Mutating a nanobody against a Streptomyces finlayi membrane protein

The target is a membrane protein from Streptomyces finlayi, possibly a single domain of it: MPVVLTVFITALQAALWGYARNLAQSAAREGVTAGRMYGAGPGAGAAQARSVLKRRAGTNLTGHAVSTAGSSPNLIRITVTGRAQSLVPGIPDWPVTAQASGEVERWTVPQ

The starting nanobody, numbered sequentially along its chain: QVQLQESGGGLVQAGGSLRLSCAASGSGSLPLLMGWYRQAPGKEREQVAGISILGATKYADSVKGRFTISRDNDTVYLQMNSLKPEDTAVYYCAAVALLLTPGLELQQYWGQGTQVTVSS

Predicted starting complex, target first:
């Protein structure tokens, strides 16, 4: 098998993985944006992340899940996991993990 | 620009069979992944089956052994056998295509959906 063909297939697979990871990262960031707002919280963040995945995930990111582990009263952390589909028969799907975090929004009383 | 056109849906008795097809059209793209999703009322859309440009297949556990996905160039087929009432849903064709433009971007496309109804 020519080395050029192998490199080409590997590049396509890497592009699909990157596409899936960018989607997961986008979902995580949108979840953090929603969850960090005053009064919202990690649950609201996770719900927004799942909404993004519901709208945009297809064959490019499968088995996706959202976690708020690592969140605290001051910090929203959203982790999105899933799998990027393999192009090659017999090779398993590739794991994808993306994470975002942000501080909980606070309103300072003017002094 | 990729356009996906589904056909083959309809009403069938439990235990019956249907064959869905989806043709991808549009110049300047290479569909790397194609597949079928379904959404029943009040439920989340779920992947039913997928197939890559190189022939790698994936099936939901709920349809393994009953559904078969196949692909001929840019047309994908879903043979649905031993249908059950819980298979009732709108079935969507989906594709992830490499756009053959200066940007060489990947983009996901969806069809409009076809109704499959399995009566008991």
């Amino acid at each position: 098998m020519p080395v050029v063909l192998t490199v080409f297939i590997t590049a396509l697979q890497a592009a699909l993985w990157g596409y899936a990871r960018n989607l997961a990262q986008s979902a995580a960031r949108e979840g953090v944006t929603a969850g960090r707002m005053y009064g919202a919280g990690p649950g609201a963040g996770a719900a927004q992340a799942r909404s993004v995945l519901k709208r945009r995930a297809g064959t490019n990111l499968t088995g996706h899940a959202v976690s708020t582990a690592g969140s605290s009263p001051n910090l929203i952390r959203i982790t999105v996991t899933g799998r990027a589909q393999s192009l090659v028969p017999g090779i398993p799907d590739w794991p994808v993990t993306a994470q975002a975090s942000g501080e909980v929004e606070r309103w300072t009383v003017p002094q | 620009q990729v356009q996906l056109q589904e056909s083959g849906g309809g009403l069938v008795q439990a235990g019956g069979s249907l064959r869905l097809s989806c043709a991808a059209s549009g110049s300047g793209s290479l569909p790397l992944l194609m597949g079928w999703y379904r959404q029943a009322p009040g439920k989340e859309r779920e992947q039913v089956a997928g197939i890559s440009i190189l022939g790698a297949t994936k099936y939901a556990d709920s349809v393994k052994g009953r559904f078969t996905i196949s692909r001929d160039n840019d047309t994908v087929y879903l043979q649905m056998n031993s249908l059950k009432p819980e298979d009732t849903a709108v079935y969507y064709c989906a594709a992830v295509a490499l756009l053959l433009t200066p940007g060489l971007e990947l983009q996901q496309y969806w069809g409009q959906g076809t109704q499959v109804t399995v009566s008991s």

All structures and changes in binding here are predictions, not measurements.

Trial 1. Q: What happens on mutating the binder's alanine 94 to glycine and glutamine 108 to aspartate, both in CDR3? Ala94 has no steady contact, while Gln108 makes a backbone hydrogen bond to the target's Tyr19. A: Predicted affinity increases, and this becomes the parent sequence, the best so far and the basis for further mutations. Asp108 keeps that bond, adds another and packs against Tyr19. Gly94 grazes the target's Thr59, which binder Val96 now also contacts. The closer hold on Tyr19 plausibly helps, though neither mutation is tested alone.

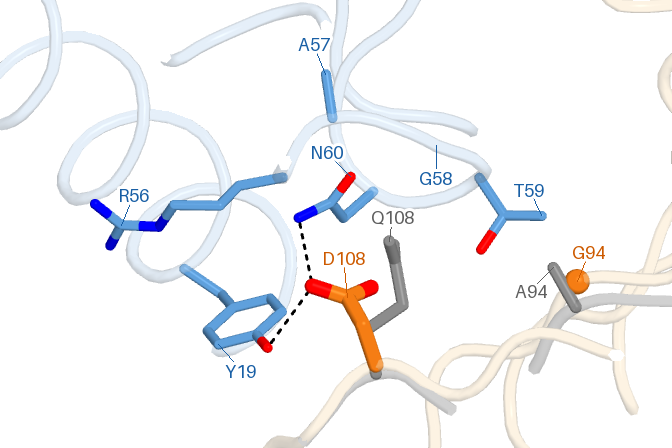
Glutamine 108 to aspartate and alanine 94 to glycine near target Tyr19 and Thr59, with old side chains gray, new ones orange and target residues blue. Throughout, dashed lines are the polar contacts of just the one model drawn; a bond that most other predictions lack is treated as absent in the text.

Trial 2. Q: What about leucine 33 to lysine in CDR1, with leucine 54 to phenylalanine in CDR2? Leu33 rests on the target's Leu16, Thr59 and Gln85, and Leu54 on its Ile9 and Leu87. A: The calculation disfavors the pair. Lys33 adds a hydrogen bond to the Thr59 backbone and Phe54 reaches Leu12, but binder Tyr37 and Asp108 each lose a hydrogen bond. The local gains may come at the expense of fit elsewhere.

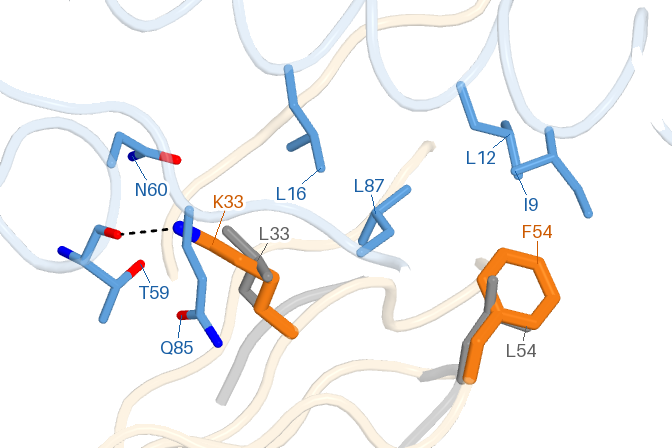
Leucine 33 to lysine and leucine 54 to phenylalanine, with target Ile9, Leu16, Thr59 and Leu87.

Trial 3. Q: How does the binder fare with glutamine 107 to glutamate and aspartate 108 to glutamine? Gln107 only brushes the target's Tyr19, whereas Asp108 packs and hydrogen-bonds there. A: It is expected to be a weaker binder. Both new residues merely skim Tyr19, so the lost bonds are the likely cost. An acid next door apparently cannot stand in for Asp108.

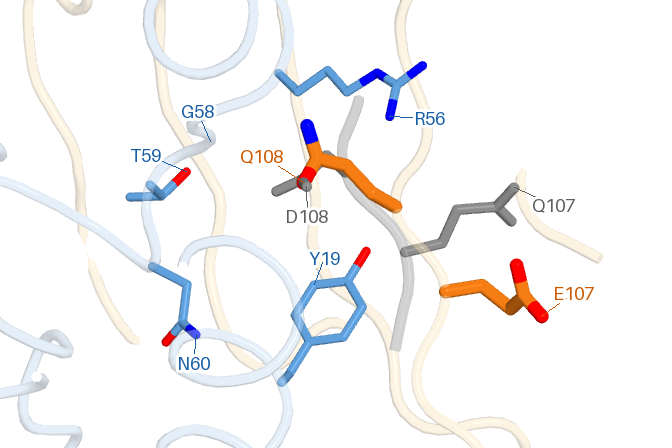
Aspartate 108 to glutamine and glutamine 107 to glutamate, with target Tyr19, Arg56 and Gly58.

Trial 4. Q: What follows from leucine 33 to arginine and alanine 56 to serine? Leu33 contacts the target's Leu16, Thr59 and Gln85, while Ala56, in CDR2, lies against its Val88 and Pro89. A: Predicted affinity decreases. Ser56 keeps the same neighbors. Arg33 hydrogen-bonds to Asn60 and the backbones of Thr59 and Gln85, but leaves Leu16. The new bonds may not repay the cost of drawing a charge out of water.

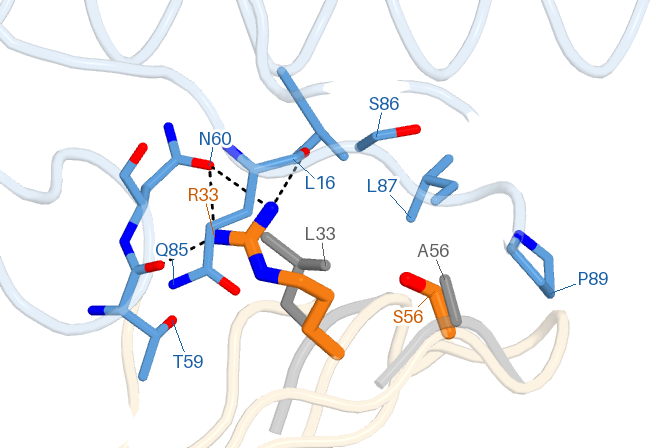
Leucine 33 to arginine and alanine 56 to serine, with target Leu16, Asn60, Gln85 and Pro89.

Trial 5. Q: What is the effect of alanine 95 to arginine and leucine 106 to arginine in CDR3? Ala95 grazes the target's Thr59. Leu106 lies on its helical residues Ala15, Leu16 and Tyr19, with a backbone hydrogen bond to the last. A: By the model, the variant is far less likely to bind. No reliable pose emerges, but long, charged side chains probably suit neither a small residue's space nor a greasy helix face.

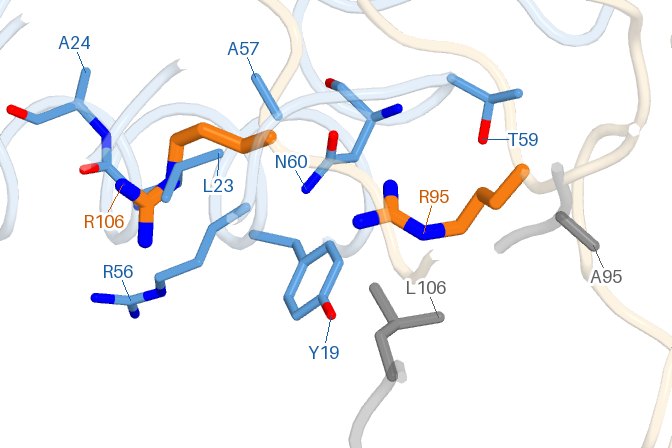
Leucine 106 to arginine and alanine 95 to arginine, overlaid on the parent's pose near target Tyr19 and Thr59.

Trial 6. Q: Suppose we mutate glycine 94 to alanine, valine 96 to leucine and aspartate 108 to glutamine? Gly94 brushes the target's Thr59, Val96 packs on its Tyr19, Thr59 and Asn60, and Asp108 bonds to Tyr19. A: A weaker binder is expected. Ala94 and Leu96 lose touch with Thr59, and Gln108 again lacks the Tyr19 bonds. Undoing trial 1 could account for this, so the effect of Leu96 is uncertain.

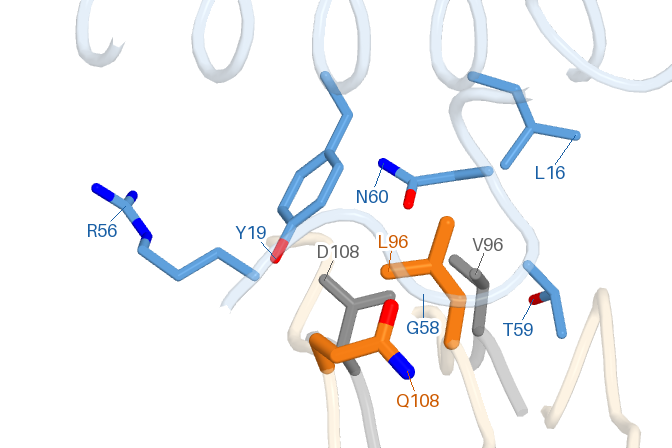
Valine 96 to leucine and aspartate 108 to glutamine, with target Tyr19, Thr59 and Asn60.

Trial 7. Q: What comes of leucine 32 to aspartate in CDR1, with leucine 106 to isoleucine? Leu32 covers the target's Leu12 and Leu16, and Leu106 its Ala15, Leu16 and Tyr19. A: Predicted affinity decreases sharply, and the model cannot place the binder with confidence. A carboxylate against two leucines is the likelier problem, although isoleucine's different branching may also matter.

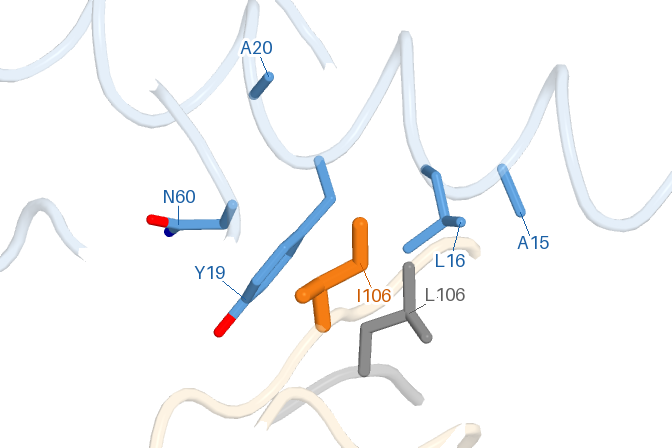
Leucine 106 to isoleucine, overlaid on the parent's pose beside target Ala15, Leu16 and Tyr19.

Trial 8. Q: How about leucine 33 to methionine, leucine 54 to methionine and aspartate 108 to serine? On the target, Leu33 meets Leu16, Thr59 and Gln85, Leu54 meets Ile9 and Leu87, and Asp108 holds Tyr19. A: This set is disfavored by the calculation. Met54 adds Val88, but Met33 retains only Gln85, and Ser108 bonds to Tyr19 without packing on it. The lost packing suggests that shape matters as well as hydrophobicity.

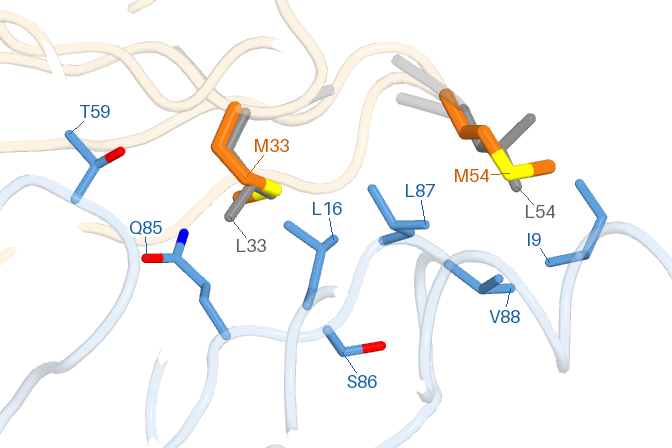
Leucine 33 to methionine and leucine 54 to methionine, with target Ile9, Leu16, Gln85 and Val88.

Trial 9. Q: What do leucine 33 to histidine, isoleucine 53 to serine and aspartate 108 to phenylalanine do together? Leu33 sits on the target's Leu16, Thr59 and Gln85, Ile53 in CDR2 skims its Leu87, and Asp108 bonds to its Tyr19. A: Binding becomes much less likely, by the model. With no dependable pose the cause is unclear, but histidine is more polar than leucine, and phenylalanine cannot reproduce aspartate's side-chain hydrogen bonding.

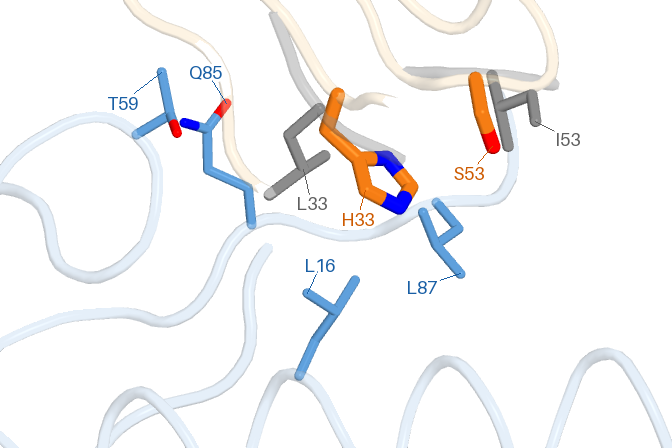
Leucine 33 to histidine and isoleucine 53 to serine, overlaid on the parent's pose near target Leu16 and Leu87.

Trial 10. Q: And leucine 33 to serine, serine 52 to leucine and leucine 54 to threonine? Leu33 contacts the target's Leu16, Thr59 and Gln85. Ser52 hydrogen-bonds to the backbone of its Leu87, while Leu54 packs on Leu87 and Ile9. A: The calculation strongly disfavors them and settles on no trustworthy pose. Shrinking two leucines and replacing a bonding hydroxyl with bulk probably undermines several supports at once.

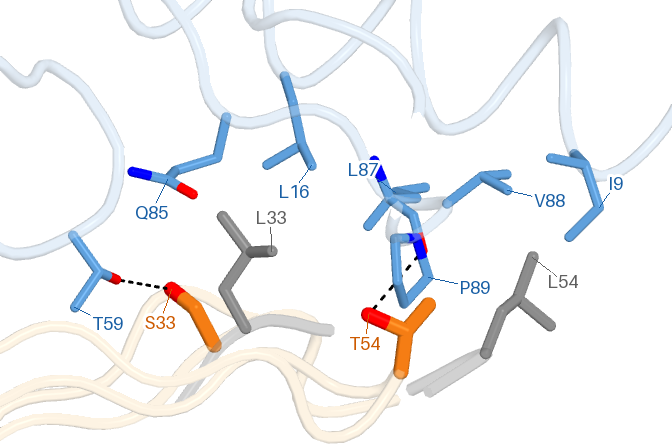
Leucine 54 to threonine and leucine 33 to serine, with target Ile9, Leu16 and Leu87.

Trial 11. Q: What results from leucine 32 to phenylalanine, alanine 56 to histidine and leucine 98 to isoleucine? Leu32 lies on the target's Leu12 and Leu16, Ala56 on its Val88 and Pro89, and Leu98, in CDR3, just reaches Leu12. A: A much weaker binder is expected. Phe32 adds Leu87, His56 adds Ser86 and Leu87, and Ile98 packs on Leu12. However, binder Leu33 leaves Leu16, Leu54 leaves Leu87, and Tyr37 loses its bond to the target's Gly58. The rings may displace neighbors that already fit well.

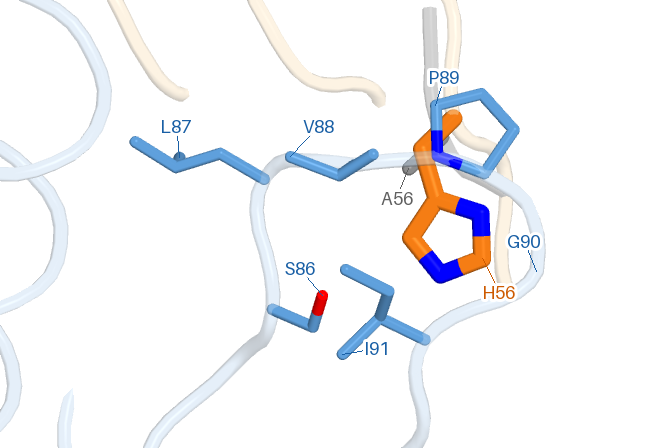
Alanine 56 to histidine, with target Ser86, Leu87, Val88 and Pro89.

Trial 12. Q: What if we mutate isoleucine 53 to leucine, glycine 94 to asparagine and leucine 100 to phenylalanine? Ile53 skims the target's Leu87, Gly94 grazes its Thr59, and Leu100, in CDR3, has no steady contact. A: The calculation favors this variant, which becomes the parent sequence. Asn94 hydrogen-bonds to both the backbone and side chain of Thr59, while Leu53 and Phe100 remain peripheral. An amide suits this polar loop and is the likeliest contributor, though it is not isolated.

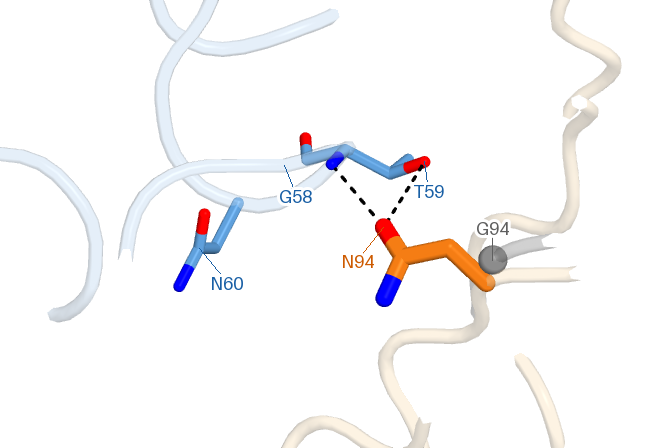
Glycine 94 to asparagine, with target Gly58, Thr59 and Asn60.

Trial 13. Q: What happens with methionine 34 to phenylalanine, glycine 35 to alanine and lysine 58 to threonine? Met34 and Gly35, in CDR1, brush the target's Thr59. Lys58, in CDR2, packs on its Gln85 and forms a salt bridge with its Asp93. A: Predicted affinity increases, and all three mutations enter the parent sequence. Ala35 packs on Thr59, which Phe34 only grazes. Thr58 gives up the salt bridge, and binder Asn94 keeps only its backbone-directed bond to Thr59. Alanine's methyl may fill a small gap, while a salt bridge, if exposed to water, is often worth little.

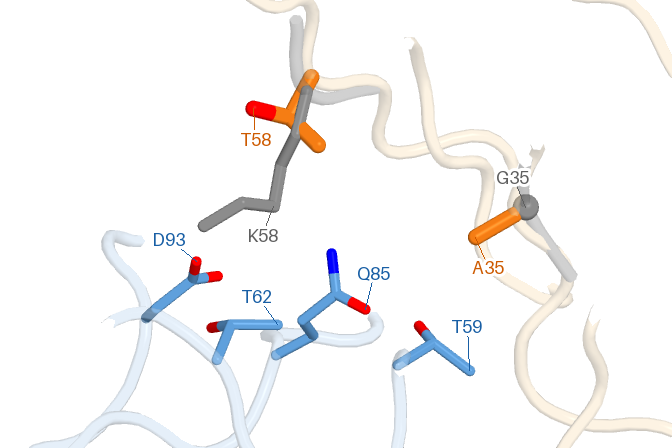
Lysine 58 to threonine and glycine 35 to alanine, with target Thr59, Gln85 and Asp93.

Trial 14. Q: What of leucine 53 to isoleucine, leucine 54 to threonine and leucine 98 to alanine? Leu54 packs on the target's Ile9, Leu87 and Val88. Leu53 and Leu98 skim its Leu12, and Leu53 also Leu87. A: The variant is far less likely to bind, by the model. Thr54 gains a hydrogen bond to the Leu87 backbone but loses Ile9 and Val88, while Ile53 and Ala98 make only glancing contact. The bond probably cannot replace the hydrophobic cover.

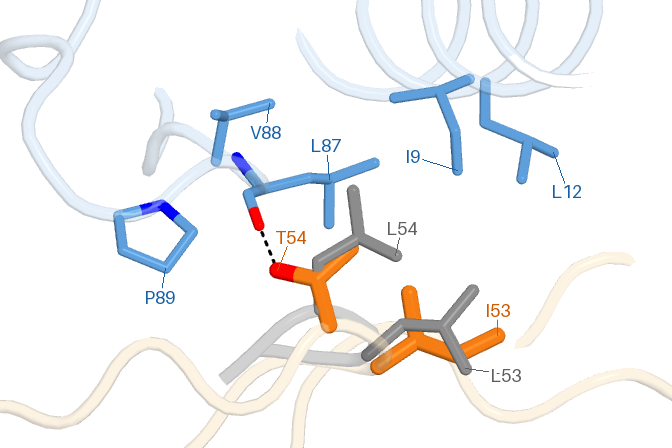
Leucine 54 to threonine and leucine 53 to isoleucine, with target Ile9, Leu87 and Val88.

Trial 15. Q: How do leucine 32 to alanine, asparagine 94 to lysine and alanine 95 to proline affect binding? Leu32 covers the target's Leu12 and Leu16, Asn94 bonds to its Thr59 backbone, and Ala95 grazes Thr59. A: Predicted affinity decreases steeply, leaving no convincing pose. Alanine would cover less of the helix, lysine may crowd Thr59, and proline could distort the base of CDR3.

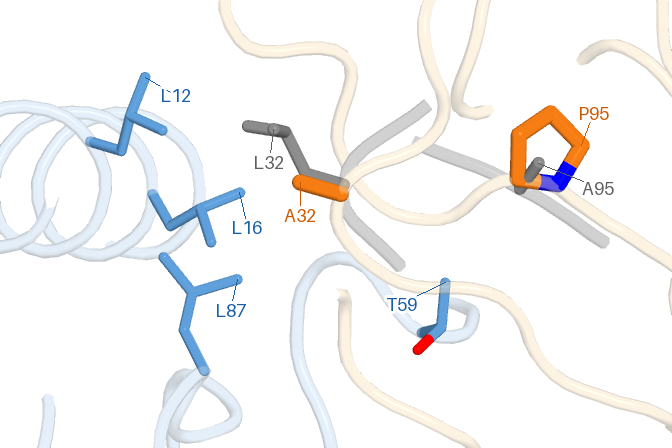
Leucine 32 to alanine and alanine 95 to proline, overlaid on the parent's pose near target Leu12, Leu16 and Thr59.

Trial 16. Q: What about leucine 32 to glycine, valine 96 to phenylalanine and aspartate 108 to proline? Leu32 rests on the target's Leu12 and Leu16, Val96 on its Tyr19, Thr59 and Asn60, and Asp108 bonds to Tyr19. A: The combination is heavily disfavored by the calculation, and its pose is unresolved. Glycine offers no side chain for packing, proline lacks both a carboxylate and a backbone NH, and phenylalanine may be too bulky.

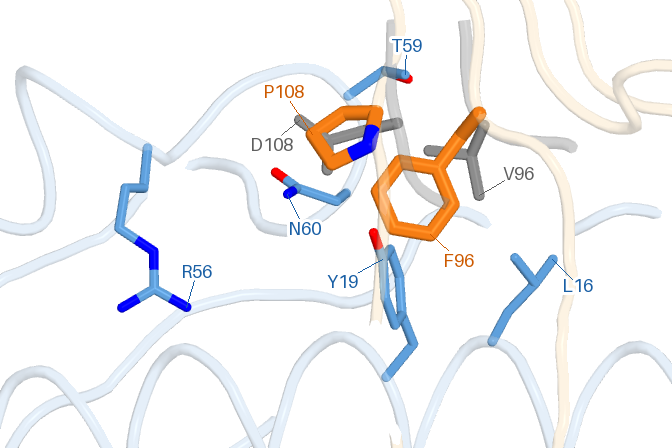
Valine 96 to phenylalanine and aspartate 108 to proline, overlaid on the parent's pose near target Tyr19 and Asn60.

Trial 17. Q: What follows from threonine 57 to proline, asparagine 94 to alanine and valine 96 to phenylalanine? Thr57, in CDR2, has no steady contact, Asn94 bonds to the target's Thr59, and Val96 meets its Tyr19, Thr59 and Asn60. A: This is expected to be a far weaker binder. Pro57 stays clear of the target, Ala94 loses the bond, and Phe96 trades Thr59 for Leu16. Binder Leu106 leaves Leu16 and Asp108 loses its Tyr19 bonds, suggesting that the ring pushes them aside.

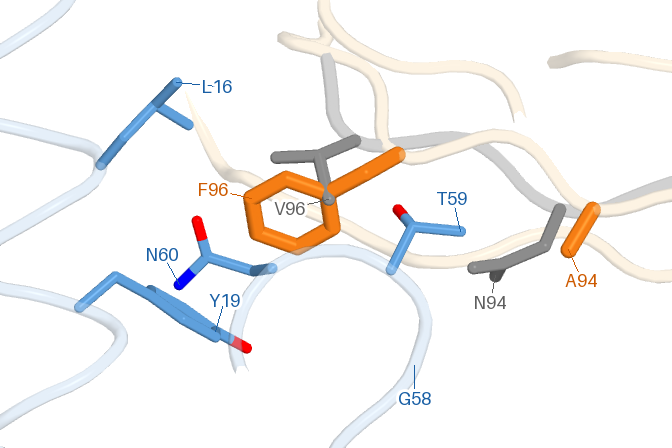
Valine 96 to phenylalanine and asparagine 94 to alanine, with target Leu16, Tyr19 and Thr59.

The best design comes from trial 13 and carries Phe34, Ala35, Leu53, Thr58, Asn94, Phe100 and Asp108. Its modelled interface is confident, and its predicted affinity is far above that of the start: QVQLQESGGGLVQAGGSLRLSCAASGSGSLPLLFAWYRQAPGKEREQVAGISLLGATTYADSVKGRFTISRDNDTVYLQMNSLKPEDTAVYYCNAVALLFTPGLELQDYWGQGTQVTVSS

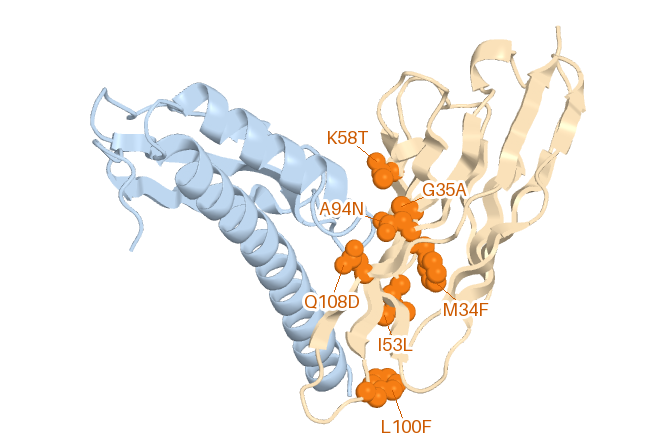
The final complex, with the target pale blue, the binder pale orange and side chains that differ from the start as orange spheres.

So what does this target want? The predictions favor leucines at binder positions 32, 33 and 106, covering the target's helix around Leu12, Ala15 and Leu16, and at 54, against its Ile9, Leu87 and Val88. Beside them, small Ser52 bonds to the Leu87 backbone and Ala56 rests on Pro89.

Around the target's Gly58 and Thr59, they favor compact packing from binder Ala35 and Val96, with hydrogen bonds from Asn94 and framework Tyr37. Framework Trp110 also packs on Gly58, while Asp108 supplies the bonds to the target's Tyr19. The salt bridge to its Asp93 appears dispensable.

Because the mutations come in groups, lessons about single positions remain inferences. Still, the predictions argue against making the key leucines charged, polar or smaller, against rings at 32, 56 or 96, and against adding contacts that dislodge existing ones.